Interviewer: What chemical problem does this site pose for a binder?

Designer: The target is a fibronectin type III domain-containing protein from Bacteroidota. The site is mostly loops, mixing nonpolar side chains with charges and backbone polar groups. Our nanobody has to displace water from that surface and make up for the hydrogen bonds the water supplied. All structures here are predicted, and the binding outcomes are computed from their interfaces rather than measured.

Interviewer: The target sequence is: MIFRIFLATETEQNLILYQISSYSAPKNDKRSAWLKWKPVDNAYAYNIYTGIAPDKLYNCIMVHNANDYWYKGMDKNMPYYFCIEAINENGVSAKTAIMKAE

The starting nanobody, numbered sequentially rather than by an antibody scheme, is: EVQLVESGGGLVQPGGSLRLSCTTSTSILNKYSMGWYRQAPGKQRELVASILPEGYRNYADSMKGRFTISRDNARNTVFLEMNNLTTEDTAVYYCNAFRLYRTGDFSNYWGQGTQVTVSS

The two are predicted to dock like this:
């Protein structure tokens, strides 16, 4: 729902860095990944950026009030890349490292 | 078991340069994403730079071309070249090796860290 809300703020002290990791669903068909991350204090949402090239993460998925996401519809023969940022009322955190899921 | 050993930290004056090295105990650079992170006192650990197994390099926006990640796969070593250092770069710098599988499995290794202090 809230994909374009930018909370213009004067401070970055409320932004928190986070690393993302994933694990497979119980039935692994290589066309999905269950992305899971540590909750960030003061974050109410997260932006997950994804794509099939490390410099072209053009898809953005906003996740509210949760610390996981079941990413589906993957091509089993393509590499997928992810990074994430946390969102609070002051703005967004720095993005994690770009991660390749293989 | 993979061990990561950082070296090259120390005291440097503002405007100076420093080169960090991270040597891995086994040959992993063609399969693992390697990264440099830092943690200043009272702050959370933050990404500095990473390099994917295929060689793509990623930098935190705040590093703005002052830092360069590179590697020598034959020597199992990843480097961080840091230029034009300021006191805000003072931190413990950590090497990281990470591999994520679609199966949900992952491997994540950290070094012990090397101190970088920028002070006149």

The first round is F98→Y, in the binder's CDR3. What happens?

Designer: Predicted affinity is higher, and this becomes the current lead. Both rings rest against target M99, so tyrosine preserves the packing while adding a hydroxyl. The pose shifts, but no new contact explains the gain.

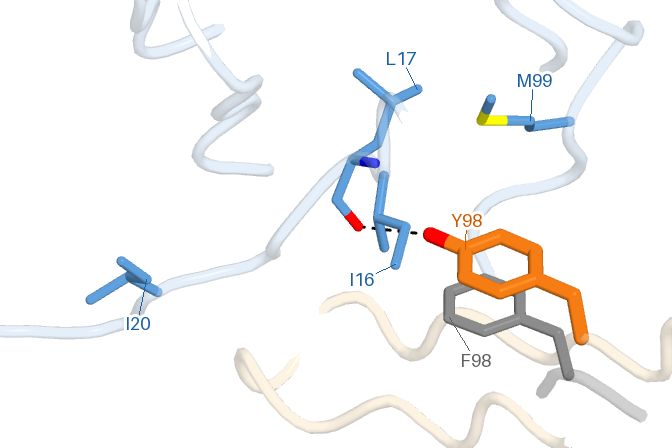
F98→Y near target I16, L17, I20 and M99, with the old side chain gray, the new one orange and target residues blue. Here and below, any dashes link polar atoms that lie close in one sampled model; the text goes by what most predictions agree on, which may be fewer bonds.

Interviewer: What about L52→D, in CDR2?

Designer: That is expected to be a much weaker binder, so leucine stays. Binder L52 lies against target P54, Y81 and I98, whereas the aspartate variant has no reliable placement. A short, charged side chain probably suits this nonpolar patch poorly.

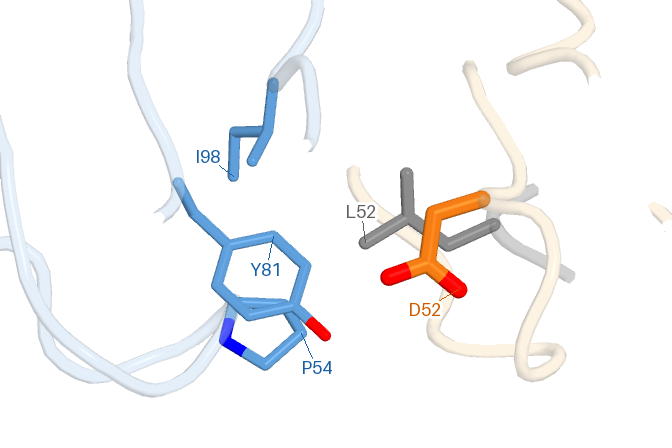
L52→D with target P54, Y81 and I98.

Interviewer: How does S107→D + N108→D fare in CDR3?

Designer: The modelled interface deteriorates, and the pair is dropped. Neither position touches the target consistently, before or after. The pose moves as negative charge is added, but direct contacts don't account for the loss.

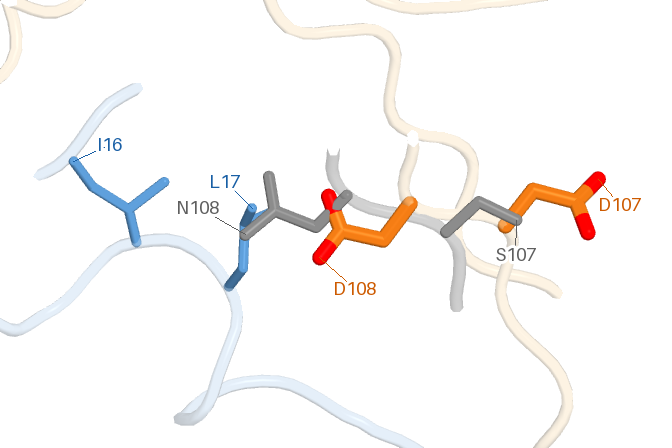
S107→D + N108→D with target I16 and L17.

Interviewer: And N58→T, in CDR2?

Designer: Predicted affinity is essentially unchanged, and the current lead keeps asparagine. Either small polar side chain sits against target I98, so that contact seems not to need the amide.

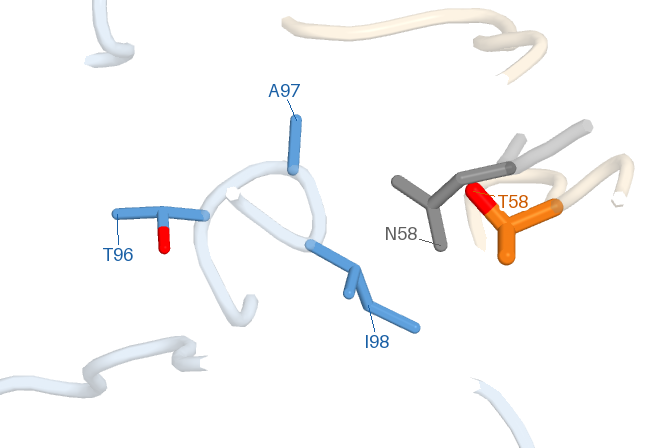
N58→T with target T96, A97 and I98.

Interviewer: The next round is T103→S + S107→N, both in CDR3. What is the result?

Designer: The pair is expected to enhance affinity, and both changes are carried forward. Binder T103 rests on target N28, while serine, lacking the methyl group, only grazes it. Binder position 107 still has no consistent partner. These contacts don't explain the improvement, and neither change can be credited alone.

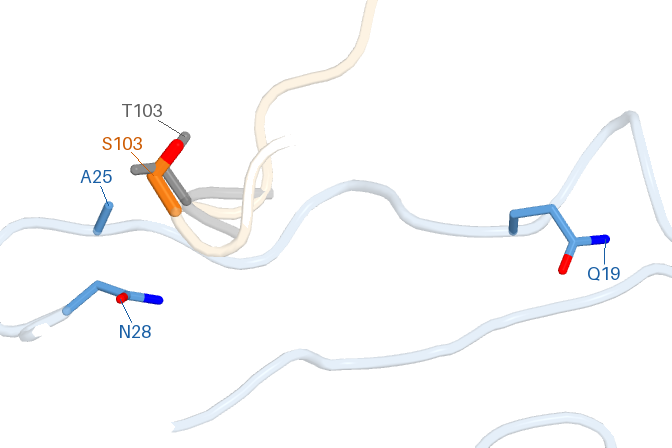
T103→S with target Q19, A25 and N28.

Interviewer: What comes of R99→N + R102→Q, in the same loop?

Designer: Predicted affinity is far lower, so both arginines stay. Binder R99 forms a salt bridge with target E102. Binder R102 hydrogen-bonds to the backbone of target K30, D75, M78 and A101, and lies against target residues including M74 and Y80. The variant has no dependable pose. Shorter, neutral amides may be unable to replace those interactions, though this round cannot divide the blame.

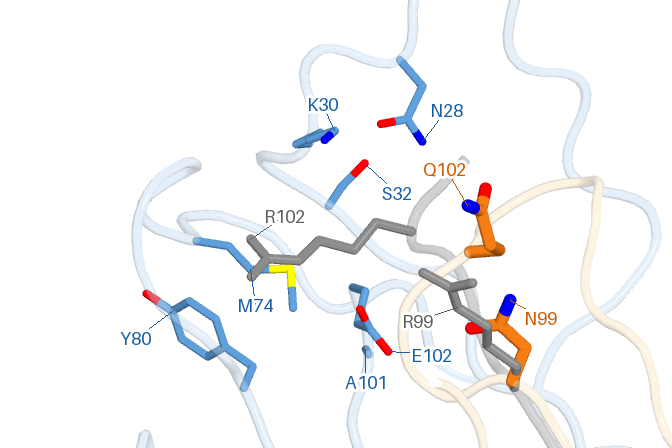
R99→N + R102→Q laid onto the earlier design's pose, with target N28, K30, M74, Y80, A101 and E102.

Interviewer: And R102→Y + G104→V, also in CDR3?

Designer: The modelled interface deteriorates sharply, and neither is kept. Binder G104 only brushes target I20, S21 and S22, and the variant cannot be placed with confidence. Tyrosine probably cannot reproduce arginine's spread of hydrogen bonds, while valine could crowd the target or restrict the loop's shape.

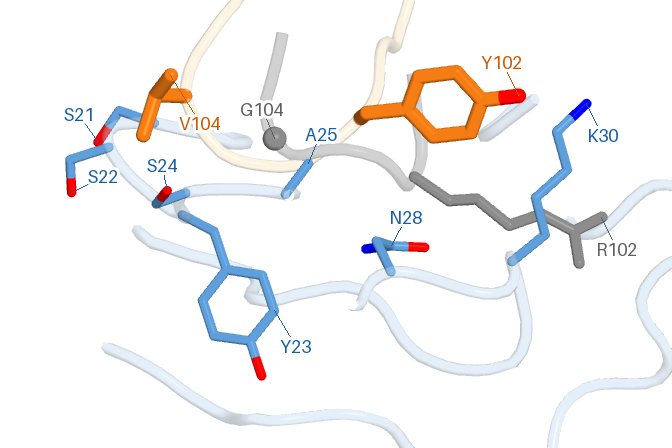
R102→Y + G104→V laid onto the earlier design's pose, with target S21 through A25, N28 and K30.

Interviewer: What does Y98→R + R102→L do?

Designer: It is expected to reduce affinity greatly, so the current lead stands. Arginine at binder position 98 hardly reaches target M99, where tyrosine makes close contact. Leucine at 102 meets target Y18, A101 and E102, but its side chain cannot hydrogen-bond, and the links to the target backbone vanish. Binder L100 and F106 pick up contact with target M99, apparently without making up the loss.

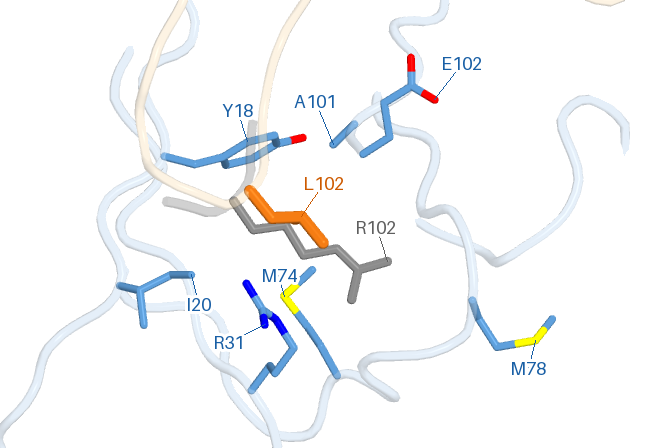
R102→L with target Y18, M74, M78, A101 and E102.

Interviewer: How does the CDR3 change F106→L turn out?

Designer: This is expected to be a weaker binder, and the current lead is unchanged. Phenylalanine skims target I20; leucine, in a shifted pose, skims target N14. Such marginal contacts offer little explanation.

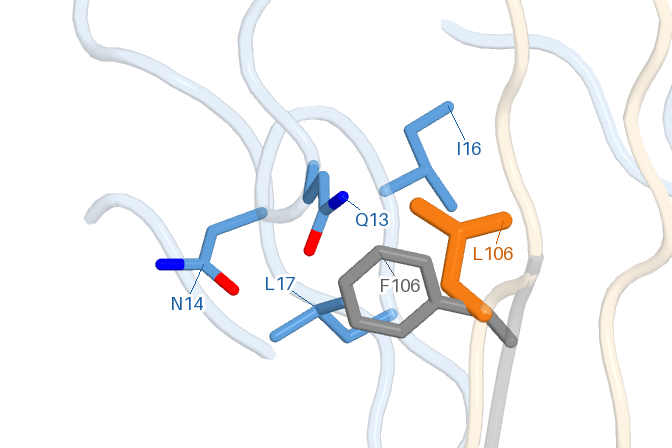
F106→L with the old binder laid onto the new pose, near target Q13, N14, I16 and L17.

Interviewer: What about L52→E + S103→H, spanning CDR2 and CDR3?

Designer: Predicted affinity is much lower, and both are discarded. No trustworthy pose emerges. Glutamate, like aspartate earlier, puts a charge where leucine covers target P54, Y81 and I98, which is a plausible cause. Histidine could also contribute, by adding bulk where serine just reaches target N28.

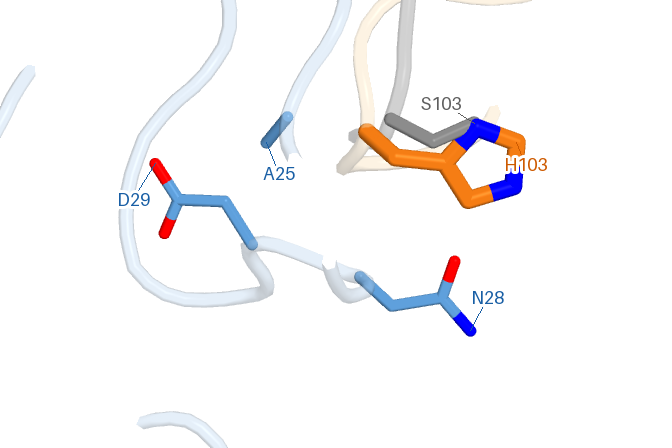
S103→H with target A25, N28 and D29.

Interviewer: And Y56→W + R102→K, in those same loops?

Designer: The modelled interface deteriorates, so neither is adopted. Tryptophan keeps tyrosine's contacts with target P54 and D55. Lysine hydrogen-bonds to the backbone of target K30, D75, K76 and M78, but arginine's bonds to target N28 and A101 and its packing against Y80 are gone. As the pose shifts, binder N58 leaves target I98, and binder R99 loses its salt bridge. A long, positive side chain seems to preserve part of arginine's role, though the tryptophan's effect isn't separated.

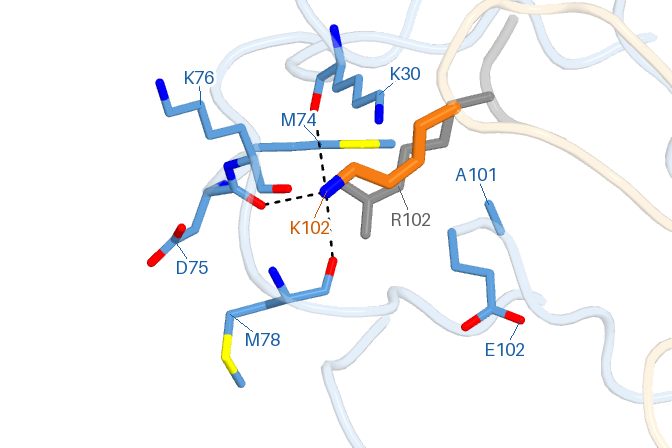
R102→K with target K30, M74, D75, K76, M78, A101 and E102.

Interviewer: What happens with D105→G + F106→L, in CDR3?

Designer: This is expected to be a stronger binder and becomes the current lead. Binder D105 has no lasting contact, whereas glycine hydrogen-bonds through its backbone to target S22, including that residue's backbone. Binder L106 lightly touches target I20 and S21, and in the shifted pose binder R102 gains contact with target A33. Since F106→L alone lowers predicted affinity, glycine probably drives the gain, by itself or together with leucine, perhaps by letting the loop bend toward the target.

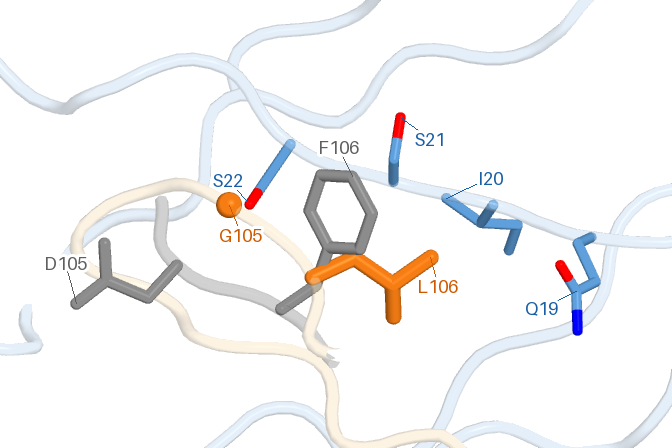
D105→G + F106→L with target Q19, I20, S21 and S22.

Interviewer: How about L100→N + S103→T, again in CDR3?

Designer: The pair is expected to reduce affinity substantially and is set aside. Binder L100 contacts target S21 and A101 and pairs backbone to backbone with target E102. In a shifted pose, asparagine instead bonds to the backbone of target A25 and K100 and leans on A25 and M99. Threonine loses serine's backbone bond to target A25 and its contact with N28, while binder R102 loses part of its network. The new polar bonds seem a poor trade for the loop's earlier seating, but either change could be responsible.

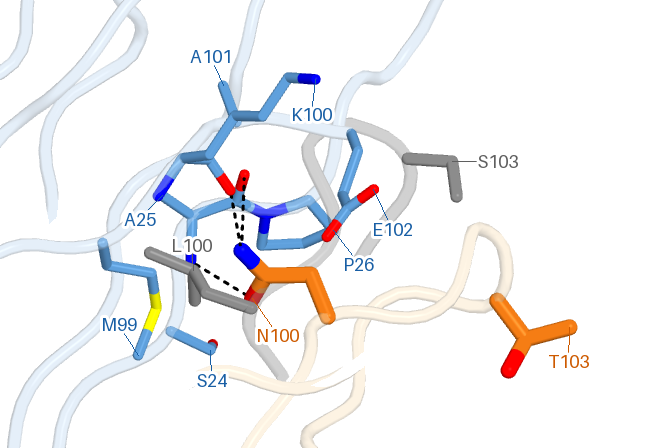
L100→N + S103→T with target A25, M99, K100, A101 and E102.

Interviewer: What does R99→N do by itself?

Designer: Predicted affinity is far lower, and the change is rejected. Binder R99 both lies against target E102 and forms a salt bridge with it; with asparagine, the binder's placement becomes uncertain. The lost charge, the lost packing or an altered loop shape could each explain that.

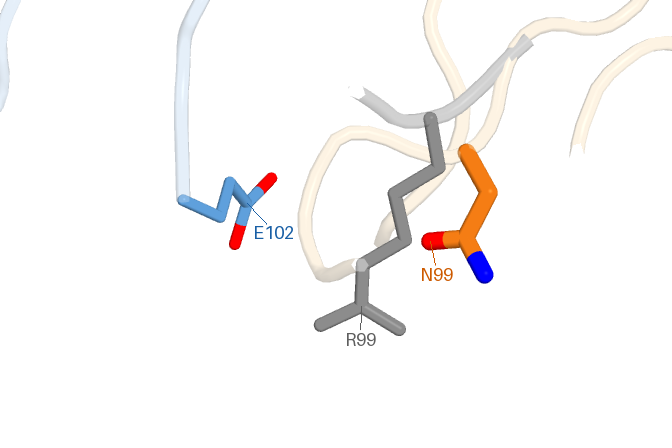
R99→N laid onto the earlier design's pose, with target E102.

Interviewer: And L52→F, back in CDR2?

Designer: It is expected to be a weaker binder, so leucine remains. Phenylalanine still covers target P54, Y81 and I98, and also reaches K100. The pose shifts, and binder Y98 and R102 gain bonds to the backbone of target K100 and E102, respectively. However, binder N58 loses target I98, and binder R102 loses its contact with target A33 and its bond to A101. The larger ring may disturb the fit elsewhere.

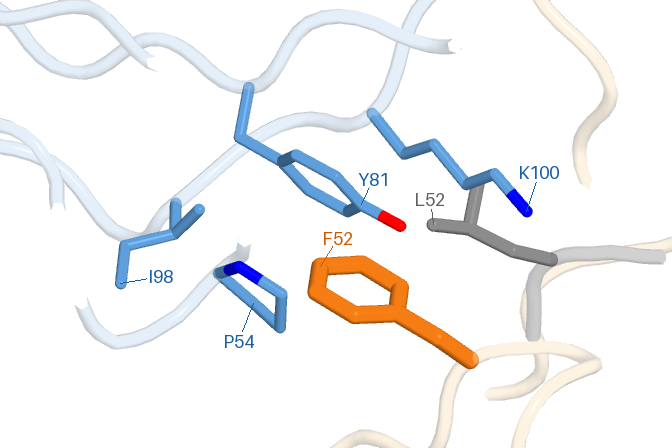
L52→F with target P54, Y81, I98 and K100.

Interviewer: What is the outcome of R99→I, in CDR3?

Designer: The modelled interface improves, and the change is kept. Isoleucine stays against target E102 without a salt bridge. In the shifted pose, binder Q44, Y56 and Y98 gain contacts with target Q13, I98 and A97, respectively, while binder R102 leaves target A33. So the charge appears dispensable. Arginine and isoleucine both offer more hydrocarbon surface than asparagine, which may be what counts here.

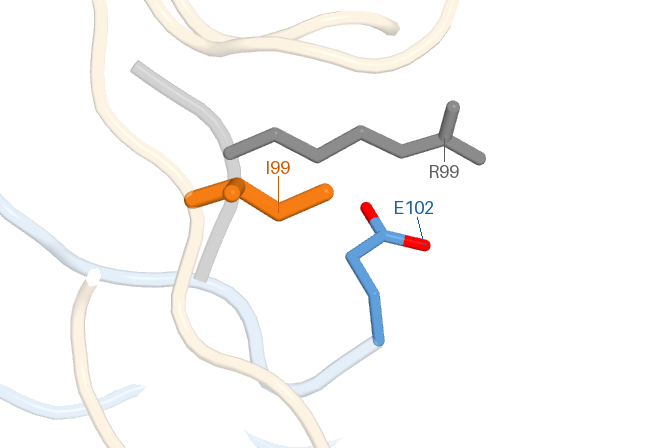
R99→I with target E102.

Interviewer: Which design is best overall?

Designer: The one carrying F98→Y + R99→I + T103→S + D105→G + F106→L + S107→N. Its predicted affinity is far higher than the starting design's, and its interface is modelled with confidence.

Its sequence is: EVQLVESGGGLVQPGGSLRLSCTTSTSILNKYSMGWYRQAPGKQRELVASILPEGYRNYADSMKGRFTISRDNARNTVFLEMNNLTTEDTAVYYCNAYILYRSGGLNNYWGQGTQVTVSS

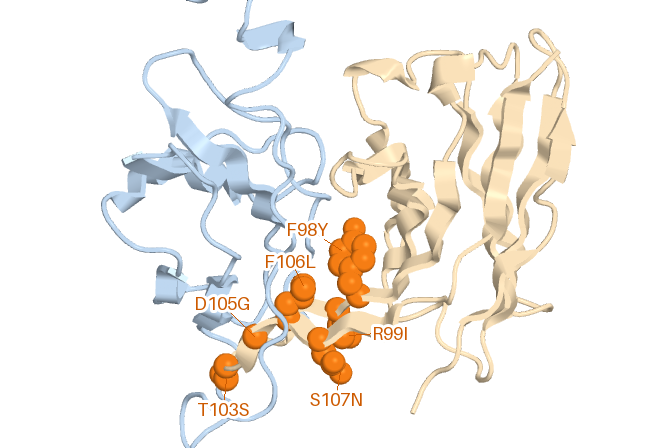
The whole final complex, with the target pale blue, the binder pale orange and side chains that differ from the start as orange spheres.

Interviewer: What does this target want from a binder?

Designer: The predictions favor a CDR3 that combines nonpolar packing with hydrogen bonds to the target backbone. Binder R102 appears central, reaching the backbone of target K30, D75, M78 and A101. Every variant replacing it fares worse, the lysine one least so, although each includes another change. Nearby, the models favor tyrosine at binder position 98 against target A97 and M99, isoleucine at 99 against target E102, and leucine at 100 among target A33, L35, F82, M99 and A101.

Further along CDR3, they favor small residues at 103 to 105. In the final model, binder S103, G104 and L106 pair backbone to backbone with target S32, W34 and I20, respectively, and binder N107 hydrogen-bonds to target Q19. In CDR2, a medium-sized nonpolar residue at 52 suits target P54, Y81 and I98. Beside it, binder E54 forms a salt bridge with target K100, Y56 supplies aromatic packing, and position 58 accepts asparagine or threonine.

The predictions argue against acids or phenylalanine at binder position 52, asparagine at 99, paired aspartates at 107 and 108, and leucine at 106 without glycine at 105. From combined changes alone, they also suggest avoiding a polar residue at 100 and extra bulk at 103 or 104.